# A nanobody against a Wzt C-terminal domain

The binder covers a patch of strands and an adjoining loop on a Wzt C-terminal domain-containing protein from Nitrospirales. This surface mixes acidic and basic side chains with exposed leucine and phenylalanine. Nothing here is measured in a laboratory: structures and outcomes alike are computed predictions.

Target: MSLRPSLQAIVVCDTIIEDRNTGKKSLVGIFTHLASKAFPCNYPSMSIYFCVTDAEGDYTFSLTLVHLDQNKQIAENTLPTITIKNRLQIVDYGITILHVQFQSPGRYDFRLFANNEFIGNKDFVVIQAKQPAQHSPNL

Starting nanobody: DVQLQESGGGLVQAGGSLRLSCAASGSISSFNIVGWWRQAPGKEREFVARIDKSGRIDLADSVKGRFTISIDSAENTLALQMNRLKPEDTAVYYCFAFKNTDYWGQGTQVTVSS

In silico complex, binder last:
């Protein structure tokens, strides 16, 4: 039975860039909220960076995206099984999710699981953007 | 294998107050999210209030300023203080907790008379 990983970081951003020569990752467009004038809306791309330690063995990491107010899962993704050789290593991963559709505003939560065990989460808010109003919101 | 048990429901006049409690068989502070949902007859279950593990509180817009959610770690209970109750608050109120999966209580009836 593999050890339960210790989550050291989880970050939601627009994209992750990895330098092919150094292997270093850059997190671009870190956000705490997204705004849309209309719903449903599609967000073309978002990425999850996470970093774990205290892991040794074979791991299948999975992510779910939940609308917290509705308690409804709206997306999921499962990474291929990976092997972590040394529990003292700090290892990081990135995953990109394309074409996420948000049906309504609210608080959304990415939940990270290792071998079906919850290890951590990161939330963000999707808000209703208002159009500029002059006198009254007739639109 | 968590059990959640609500108490404190009942009949109350509009404008009145009521306090709901939820007892958990496991440590309530160990959950990543705890909260309250409610369901009126013929309607879908709707969010009322939650606390996450970092202590952040979210309330539905319809109850902001009237309801307060709290955890008493010493008593191992989740509470919902409901003030200035309205007839539209009439519903079955469910205690909710998330750790590795979702846990729901059996619900307690709150009826607000005009």
């Amino acid at each position: 039975m593999s050890l339960r990983p210790s989550l050291q970081a989880i970050v939601v951003c627009d994209t992750i860039i990895e330098d092919r020569n150094t292997g270093k990752k850059s997190l671009v467009g870190i956000f705490t909220h997204l705004a849309s004038k209309a719903f449903p809306c599609n967000y073309p791309s978002m990425s999850i960076y996470f970093c774990v330690t205290d892991a040794e063995g074979d791991y299948t990491f999975s992510l779910t995206l939940v609308h917290l107010d509705q308690n409804k899962q709206i997306a999921e993704n499962t990474l291929p099984t990976i092997t972590i050789k040394n529990r003292l290593q700090i290892v990081d991963y990135g995953i990109t999710i394309l074409h996420v559709q948000f049906q309504s505003p609210g608080r959304y939560d990415f939940r990270l699981f290792a071998n079906n065990e919850f290890i951590g989460n990161k939330d963000f808010v999707v808000i209703q953007a208002k159009q500029p109003a002059q006198h009254s919101p007739n639109l | 294998d968590v059990q959640l048990q609500e108490s404190g429901g009942g009949l109350v006049q509009a404008g009145g107050s009521l306090r709901l409690s939820c007892a958990a068989s496991g440590s309530i502070s160990s959950f990543n999210i705890v909260g309250w949902w409610r369901q009126a007859p013929g309607k879908e279950r709707e969010f009322v209030a939650r606390i996450d593990k970092s202590g952040r509180i979210d309330l539905a817009d319809s109850v902001k300023g009237r309801f307060t959610i709290s955890i008493d770690s010493a008593e191992n209970t989740l509470a919902l203080q409901m003030n200035r109750l309205k007839p539209e608050d009439t519903a079955v109120y469910y205690c909710f907790a998330f750790k590795n999966t979702d846990y729901w209580g059996q619900g307690t009836q709150v009826t607000v008379s005009s």

Numbering runs sequentially along each chain and follows no antibody scheme. Every substitution is in the nanobody, and each variant is made from, and compared with, the running best.

## CDR2 opposite the target's Asp123

What does p.Arg56Asp, a charge reversal in CDR2, do?

Result: The variant ranks far worse. Arg56 forms a salt bridge with the target's Asp123 while lying near its like-charged Arg107. Aspartate may repel Asp123, though the variant cannot be placed reliably enough to tell.

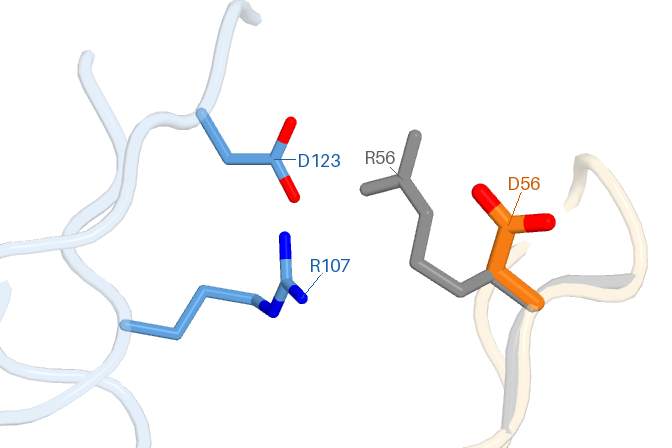
p.Arg56Asp overlaid on the earlier pose near target Arg107 and Asp123, with the old side chain gray, the new one orange and target residues blue. Here and below, any dashes link polar atoms that lie close in one sampled model; the text follows the consensus of the predictions, so the two can differ.

And p.Arg56Lys, which keeps the positive charge?

Result: Predicted affinity falls sharply. Lysine still pairs with Asp123, but other contacts shift. The binder's Arg50 trades the target's Asp69 for Asp109, and the target's Leu68 leaves binder Ile33 for Trp37. Keeping a local salt bridge evidently does not guarantee the same overall fit.

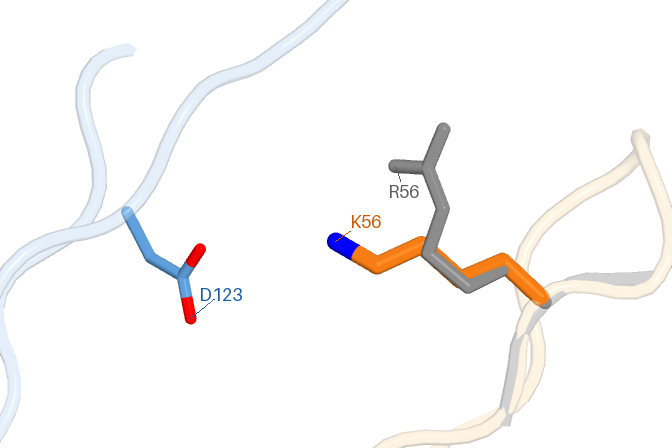
p.Arg56Lys near target Asp123, with the old binder overlaid on the new pose.

## Around the target's Phe118 and Asp69

How does p.Phe98Ile fare in CDR3?

Result: The predicted effect is strongly negative. Phe98 rests against the target's Arg111 and Phe118, partners well suited to an aromatic ring. With isoleucine no dependable pose emerges, suggesting that a greasy side chain alone cannot replace that flat face.

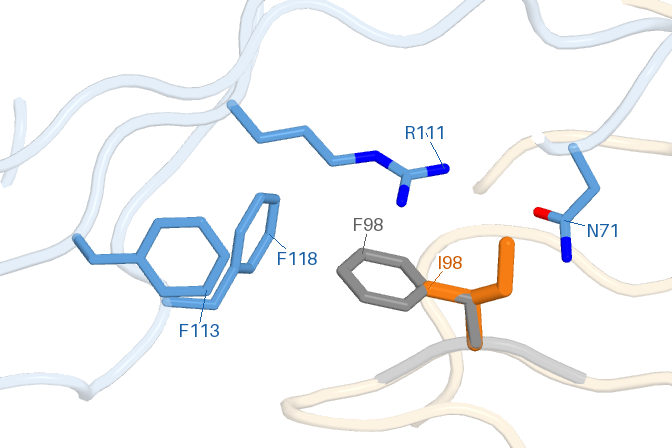
p.Phe98Ile overlaid on the earlier pose near target Asn71, Arg111, Phe113 and Phe118.

What follows from p.Arg50Thr in CDR2?

Result: The modelled interface deteriorates badly. Arg50 lies against the target's Leu68 and forms a salt bridge with Asp69, despite nearby Arg107. Threonine has neither the reach nor the charge to do this, and the binder's placement becomes uncertain.

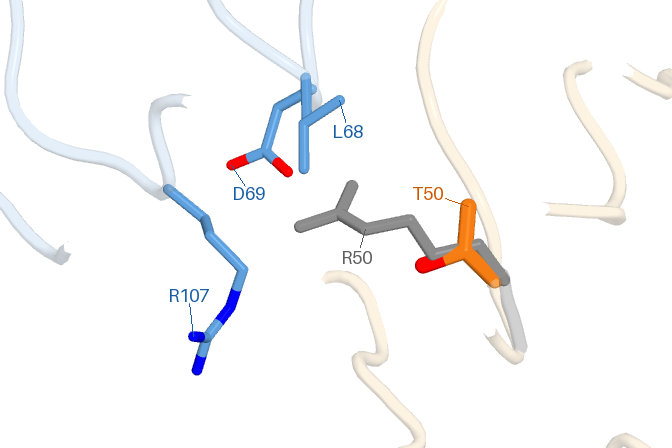
p.Arg50Thr overlaid on the earlier pose near target Leu68, Asp69 and Arg107.

What about p.Asn32Tyr in CDR1?

Result: Predicted affinity rises, and this variant becomes the running best. Both asparagine and tyrosine touch the target's Phe118. The partner is unchanged, so the gain plausibly comes from a broad ring covering that hydrophobic surface better than a small amide does.

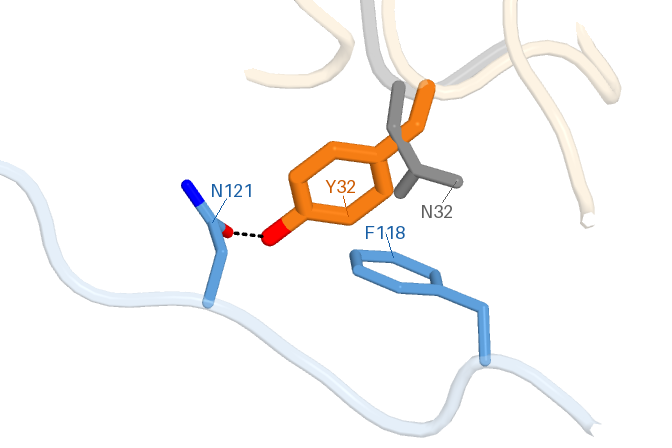
p.Asn32Tyr near target Phe118 and Asn121.

With Tyr32 carried forward, how does p.Arg50Trp do?

Result: It is predicted to bind far more weakly. Tryptophan offers bulk that might cover the target's Leu68, but no charge for Asp69. No trustworthy arrangement of the complex is found.

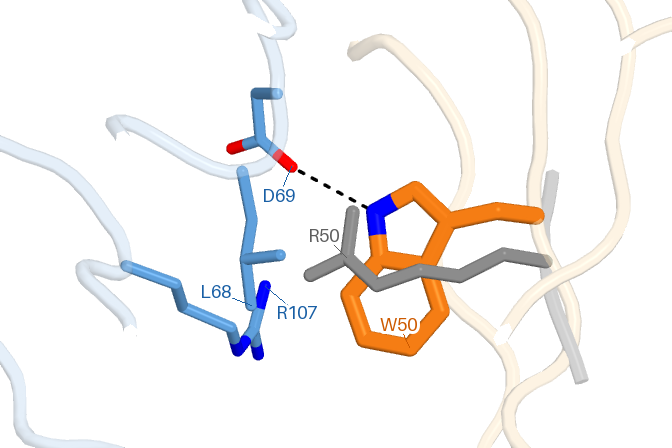
p.Arg50Trp near target Leu68, Asp69 and Arg107.

What happens with p.Arg50His?

Result: This variant also ranks far worse, with its pose unresolved. Histidine is shorter than arginine and mostly uncharged at neutral pH, probably making it a poor partner for the target's Asp69.

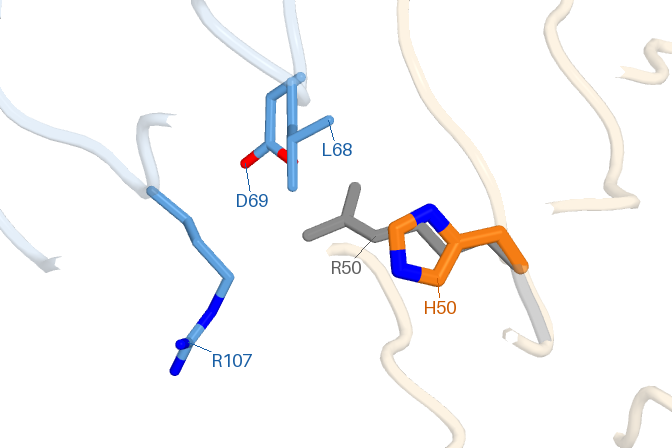
p.Arg50His overlaid on the earlier pose near target Leu68, Asp69 and Arg107.

## The target's Asn71 and Arg107 flanks

What does p.Phe96Ser change in CDR3?

Result: The predicted effect is negative. Phe96 leans on the target's Asn71, whereas serine makes no lasting contact with the target. The smaller side chain presumably leaves that surface less well covered.

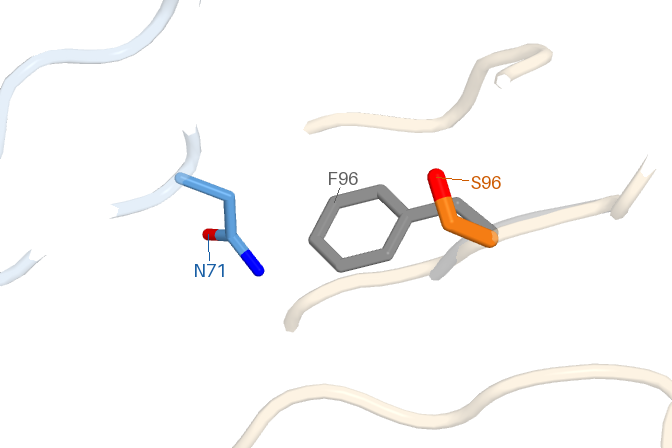
p.Phe96Ser near target Asn71.

How does an aromatic ring fare in CDR2, with p.Arg56Phe?

Result: The variant ranks worse. The salt bridge to the target's Asp123 disappears, and the ring only grazes Arg107. Aromatic rings can stack against arginine, but this one seems to gain little in exchange.

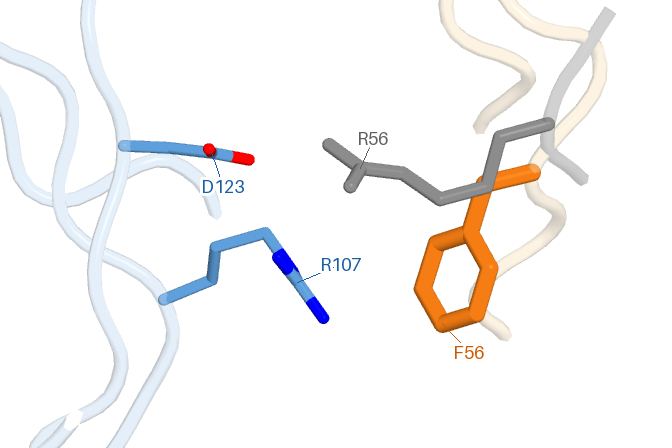
p.Arg56Phe near target Arg107 and Asp123.

And p.Arg56Pro at the same position?

Result: Predicted affinity drops steeply, and no reliable pose remains. Proline cannot pair with the target's Asp123. It also constrains the backbone and removes an amide hydrogen, so it may disturb the shape of CDR2.

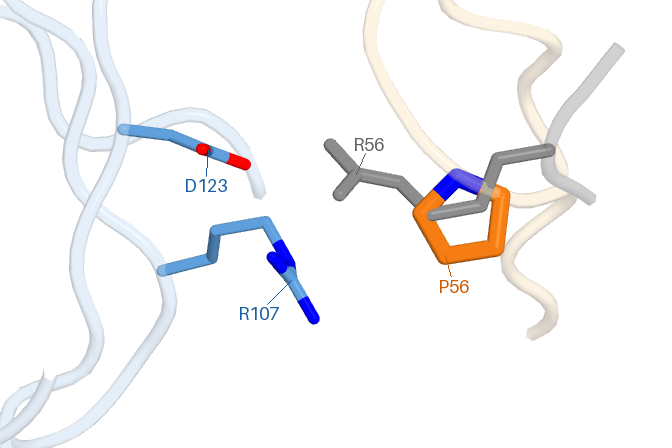
p.Arg56Pro near target Arg107 and Asp123.

What comes of lengthening a CDR3 acid with p.Asp102Glu?

Result: The modelled interface deteriorates greatly. Aspartate and glutamate both hydrogen-bond to the target's Asn71, so the contacts do not explain the loss. The extra methylene may simply be awkward to accommodate.

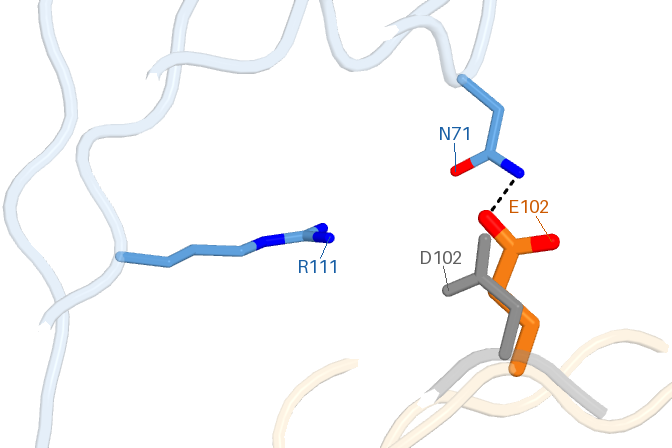
p.Asp102Glu near target Asn71 and Arg111.

How does p.Arg50Lys, one base for another, turn out?

Result: Binding is predicted to be much weaker, and the docking is uncertain. Lysine could in principle pair with the target's Asp69. Taken with threonine, tryptophan and histidine, its failure suggests that the site needs arginine's reach and flat, hydrogen-bonding guanidinium group as well as its charge.

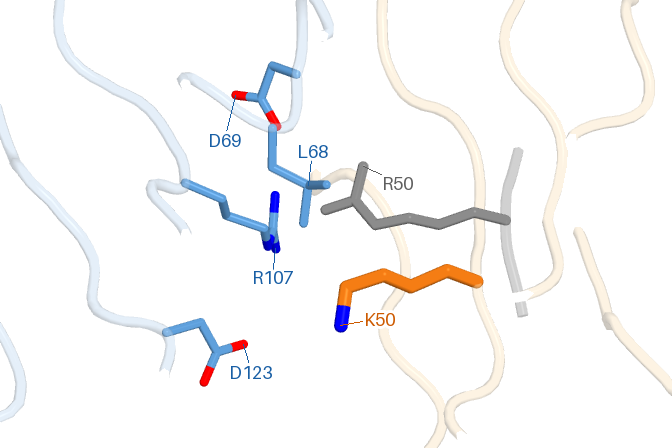
p.Arg50Lys near target Leu68, Asp69, Arg107 and Asp123.

What does a neutral amide do, in p.Arg56Gln?

Result: Predicted affinity is about unchanged, and the running best keeps Arg56. Glutamine gives up the salt bridge to the target's Asp123 but nestles against Arg107 and hydrogen-bonds to it. Replacing a like-charged neighbour with a polar partner may offset the lost ion pair.

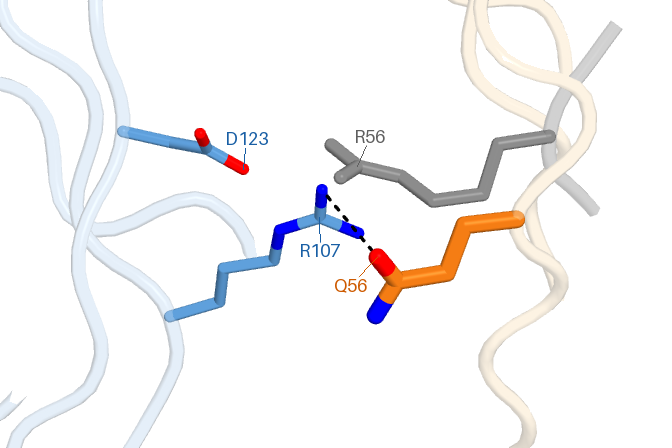
p.Arg56Gln near target Arg107 and Asp123.

## CDR3 against the target's Phe118

What is the effect of p.Asn100Val?

Result: The predicted effect is heavily negative. Asn100 touches the target's Glu117 and hydrogen-bonds to the backbone of Phe118. Valine's branched side chain cannot hydrogen-bond and may suit the loop's shape poorly, but without a credible pose neither explanation can be checked.

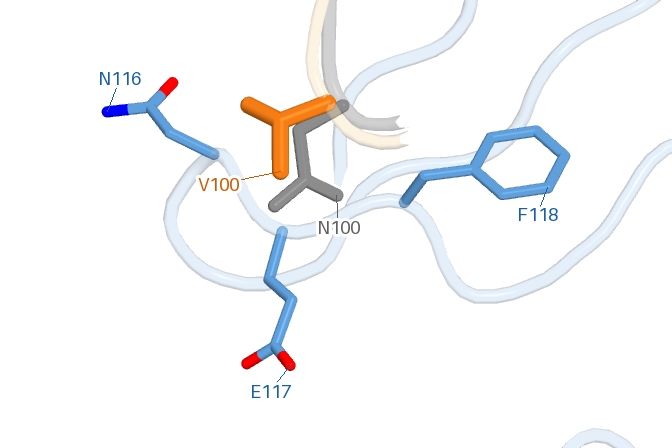
p.Asn100Val near target Asn116, Glu117 and Phe118.

How about an acid in place of a ring, with p.Phe98Glu?

Result: It ranks far worse and cannot be positioned with confidence. Glutamate might pair with the target's Arg111, but it offers little to Phe118. Like isoleucine, it lacks the aromatic face that appears to serve both partners.

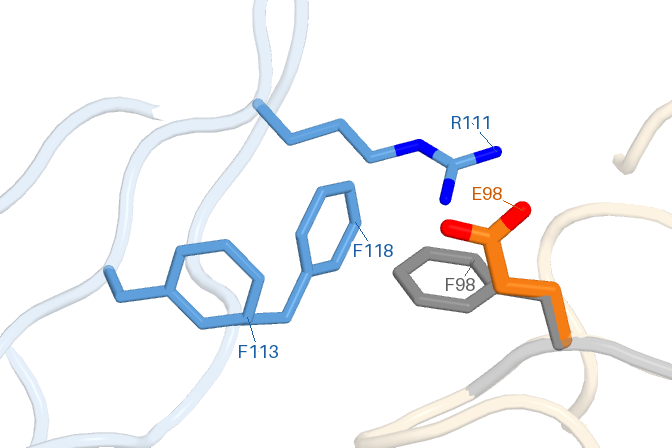
p.Phe98Glu overlaid on the earlier pose near target Arg111, Phe113 and Phe118.

## CDR2 beside the target's Leu68 and Arg107

What does p.Asp58Ser do?

Result: Predicted affinity falls a long way. Asp58, salt-bridged to the target's Arg107 in the starting design, only brushes it in the running best. Serine instead skims Asp123, while the binder's Phe98 picks up the target's Phe113. These small changes hardly explain the loss, though the acid may help balance the positive charges clustered around Arg107.

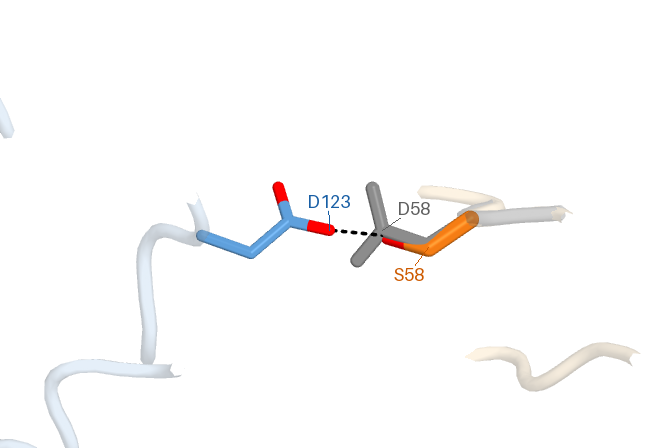
p.Asp58Ser near target Asp123, with the old binder overlaid on the new pose.

And p.Asp52Met, nearby in the same loop?

Result: The variant is predicted to bind more tightly and becomes the running best. Neither residue holds a steady contact with the target, so direct contacts do not account for the gain. Asp52 lies near the target's Asp123 in the starting design, and removing its charge may ease repulsion.

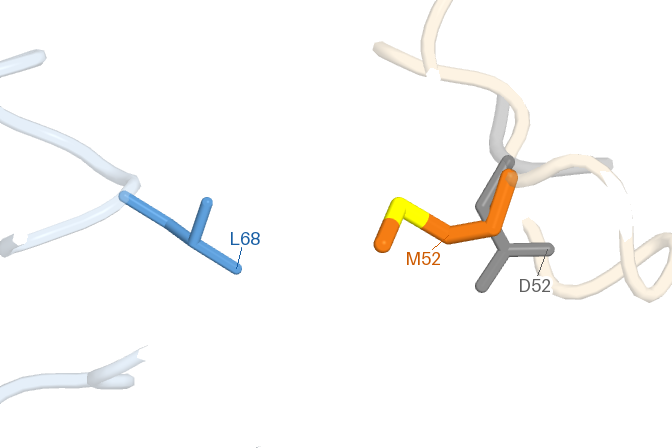
p.Asp52Met near target Leu68.

With Tyr32 and Met52 in place, what does p.Arg56Thr do?

Result: The modelled interface improves, and the substitution is kept. Threonine loses the salt bridge to the target's Asp123 and only lightly meets Arg107, no longer setting a positive charge against it. The binder's Ile33 and Met52 now contact the target's Leu68, and Arg50 hydrogen-bonds to that leucine's backbone. Meanwhile, binder Phe96 loses its contact with Asn71, and Asn100 its hydrogen bond to Phe118.

A small neutral residue may let CDR2 settle around Leu68. Threonine is tested only alongside Met52, however, so its benefit may depend on that neighbour.

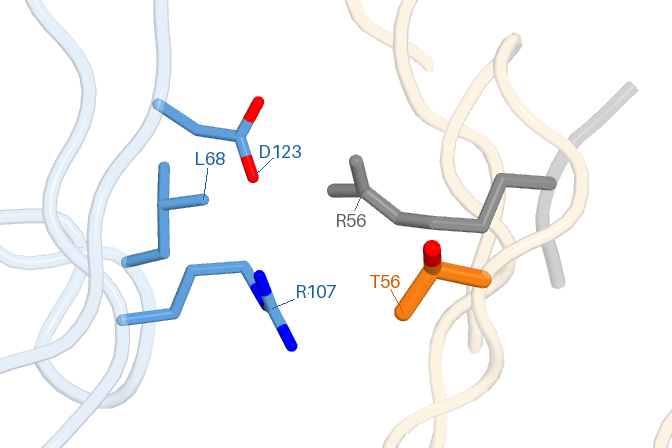
p.Arg56Thr near target Leu68, Arg107 and Asp123.

## The whole interface

The best design overall carries p.Asn32Tyr, p.Asp52Met and p.Arg56Thr. It ranks far better than the start, and its interface is predicted with confidence.

Final nanobody: DVQLQESGGGLVQAGGSLRLSCAASGSISSFYIVGWWRQAPGKEREFVARIMKSGTIDLADSVKGRFTISIDSAENTLALQMNRLKPEDTAVYYCFAFKNTDYWGQGTQVTVSS

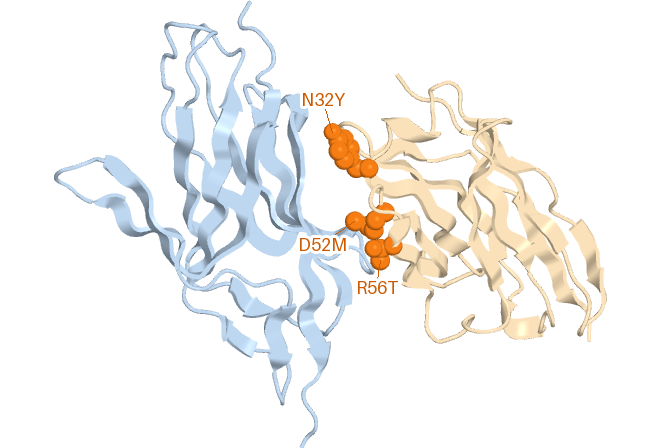
The final complex, with the target pale blue, the binder pale orange and side chains that differ from the start as orange spheres.

What does this target want from a binder? Around its Phe118, the predictions favor aromatic rings: binder Tyr32, and Phe98, which also meets Arg111. At the target's Leu68 and Asp69, they favor Arg50, for which no tested replacement serves. Binder Ile33 and Met52 add hydrophobic cover to Leu68, while framework Trp37 and Phe47 lie against the same target loop.

The predictions also favor short acids at binder positions 58 and 102, facing the target's Arg107 and Asn71 respectively. They prefer asparagine to valine at 100 and phenylalanine to serine at 96, although those positions lose contacts in the final model. Near the target's Arg107 and Asp123, the preferred pair is uncharged Met52 and Thr56, with aspartate, lysine, proline and phenylalanine best avoided at 56. Even conservative swaps deserve caution, since lysine for arginine and glutamate for aspartate both bring large predicted losses here.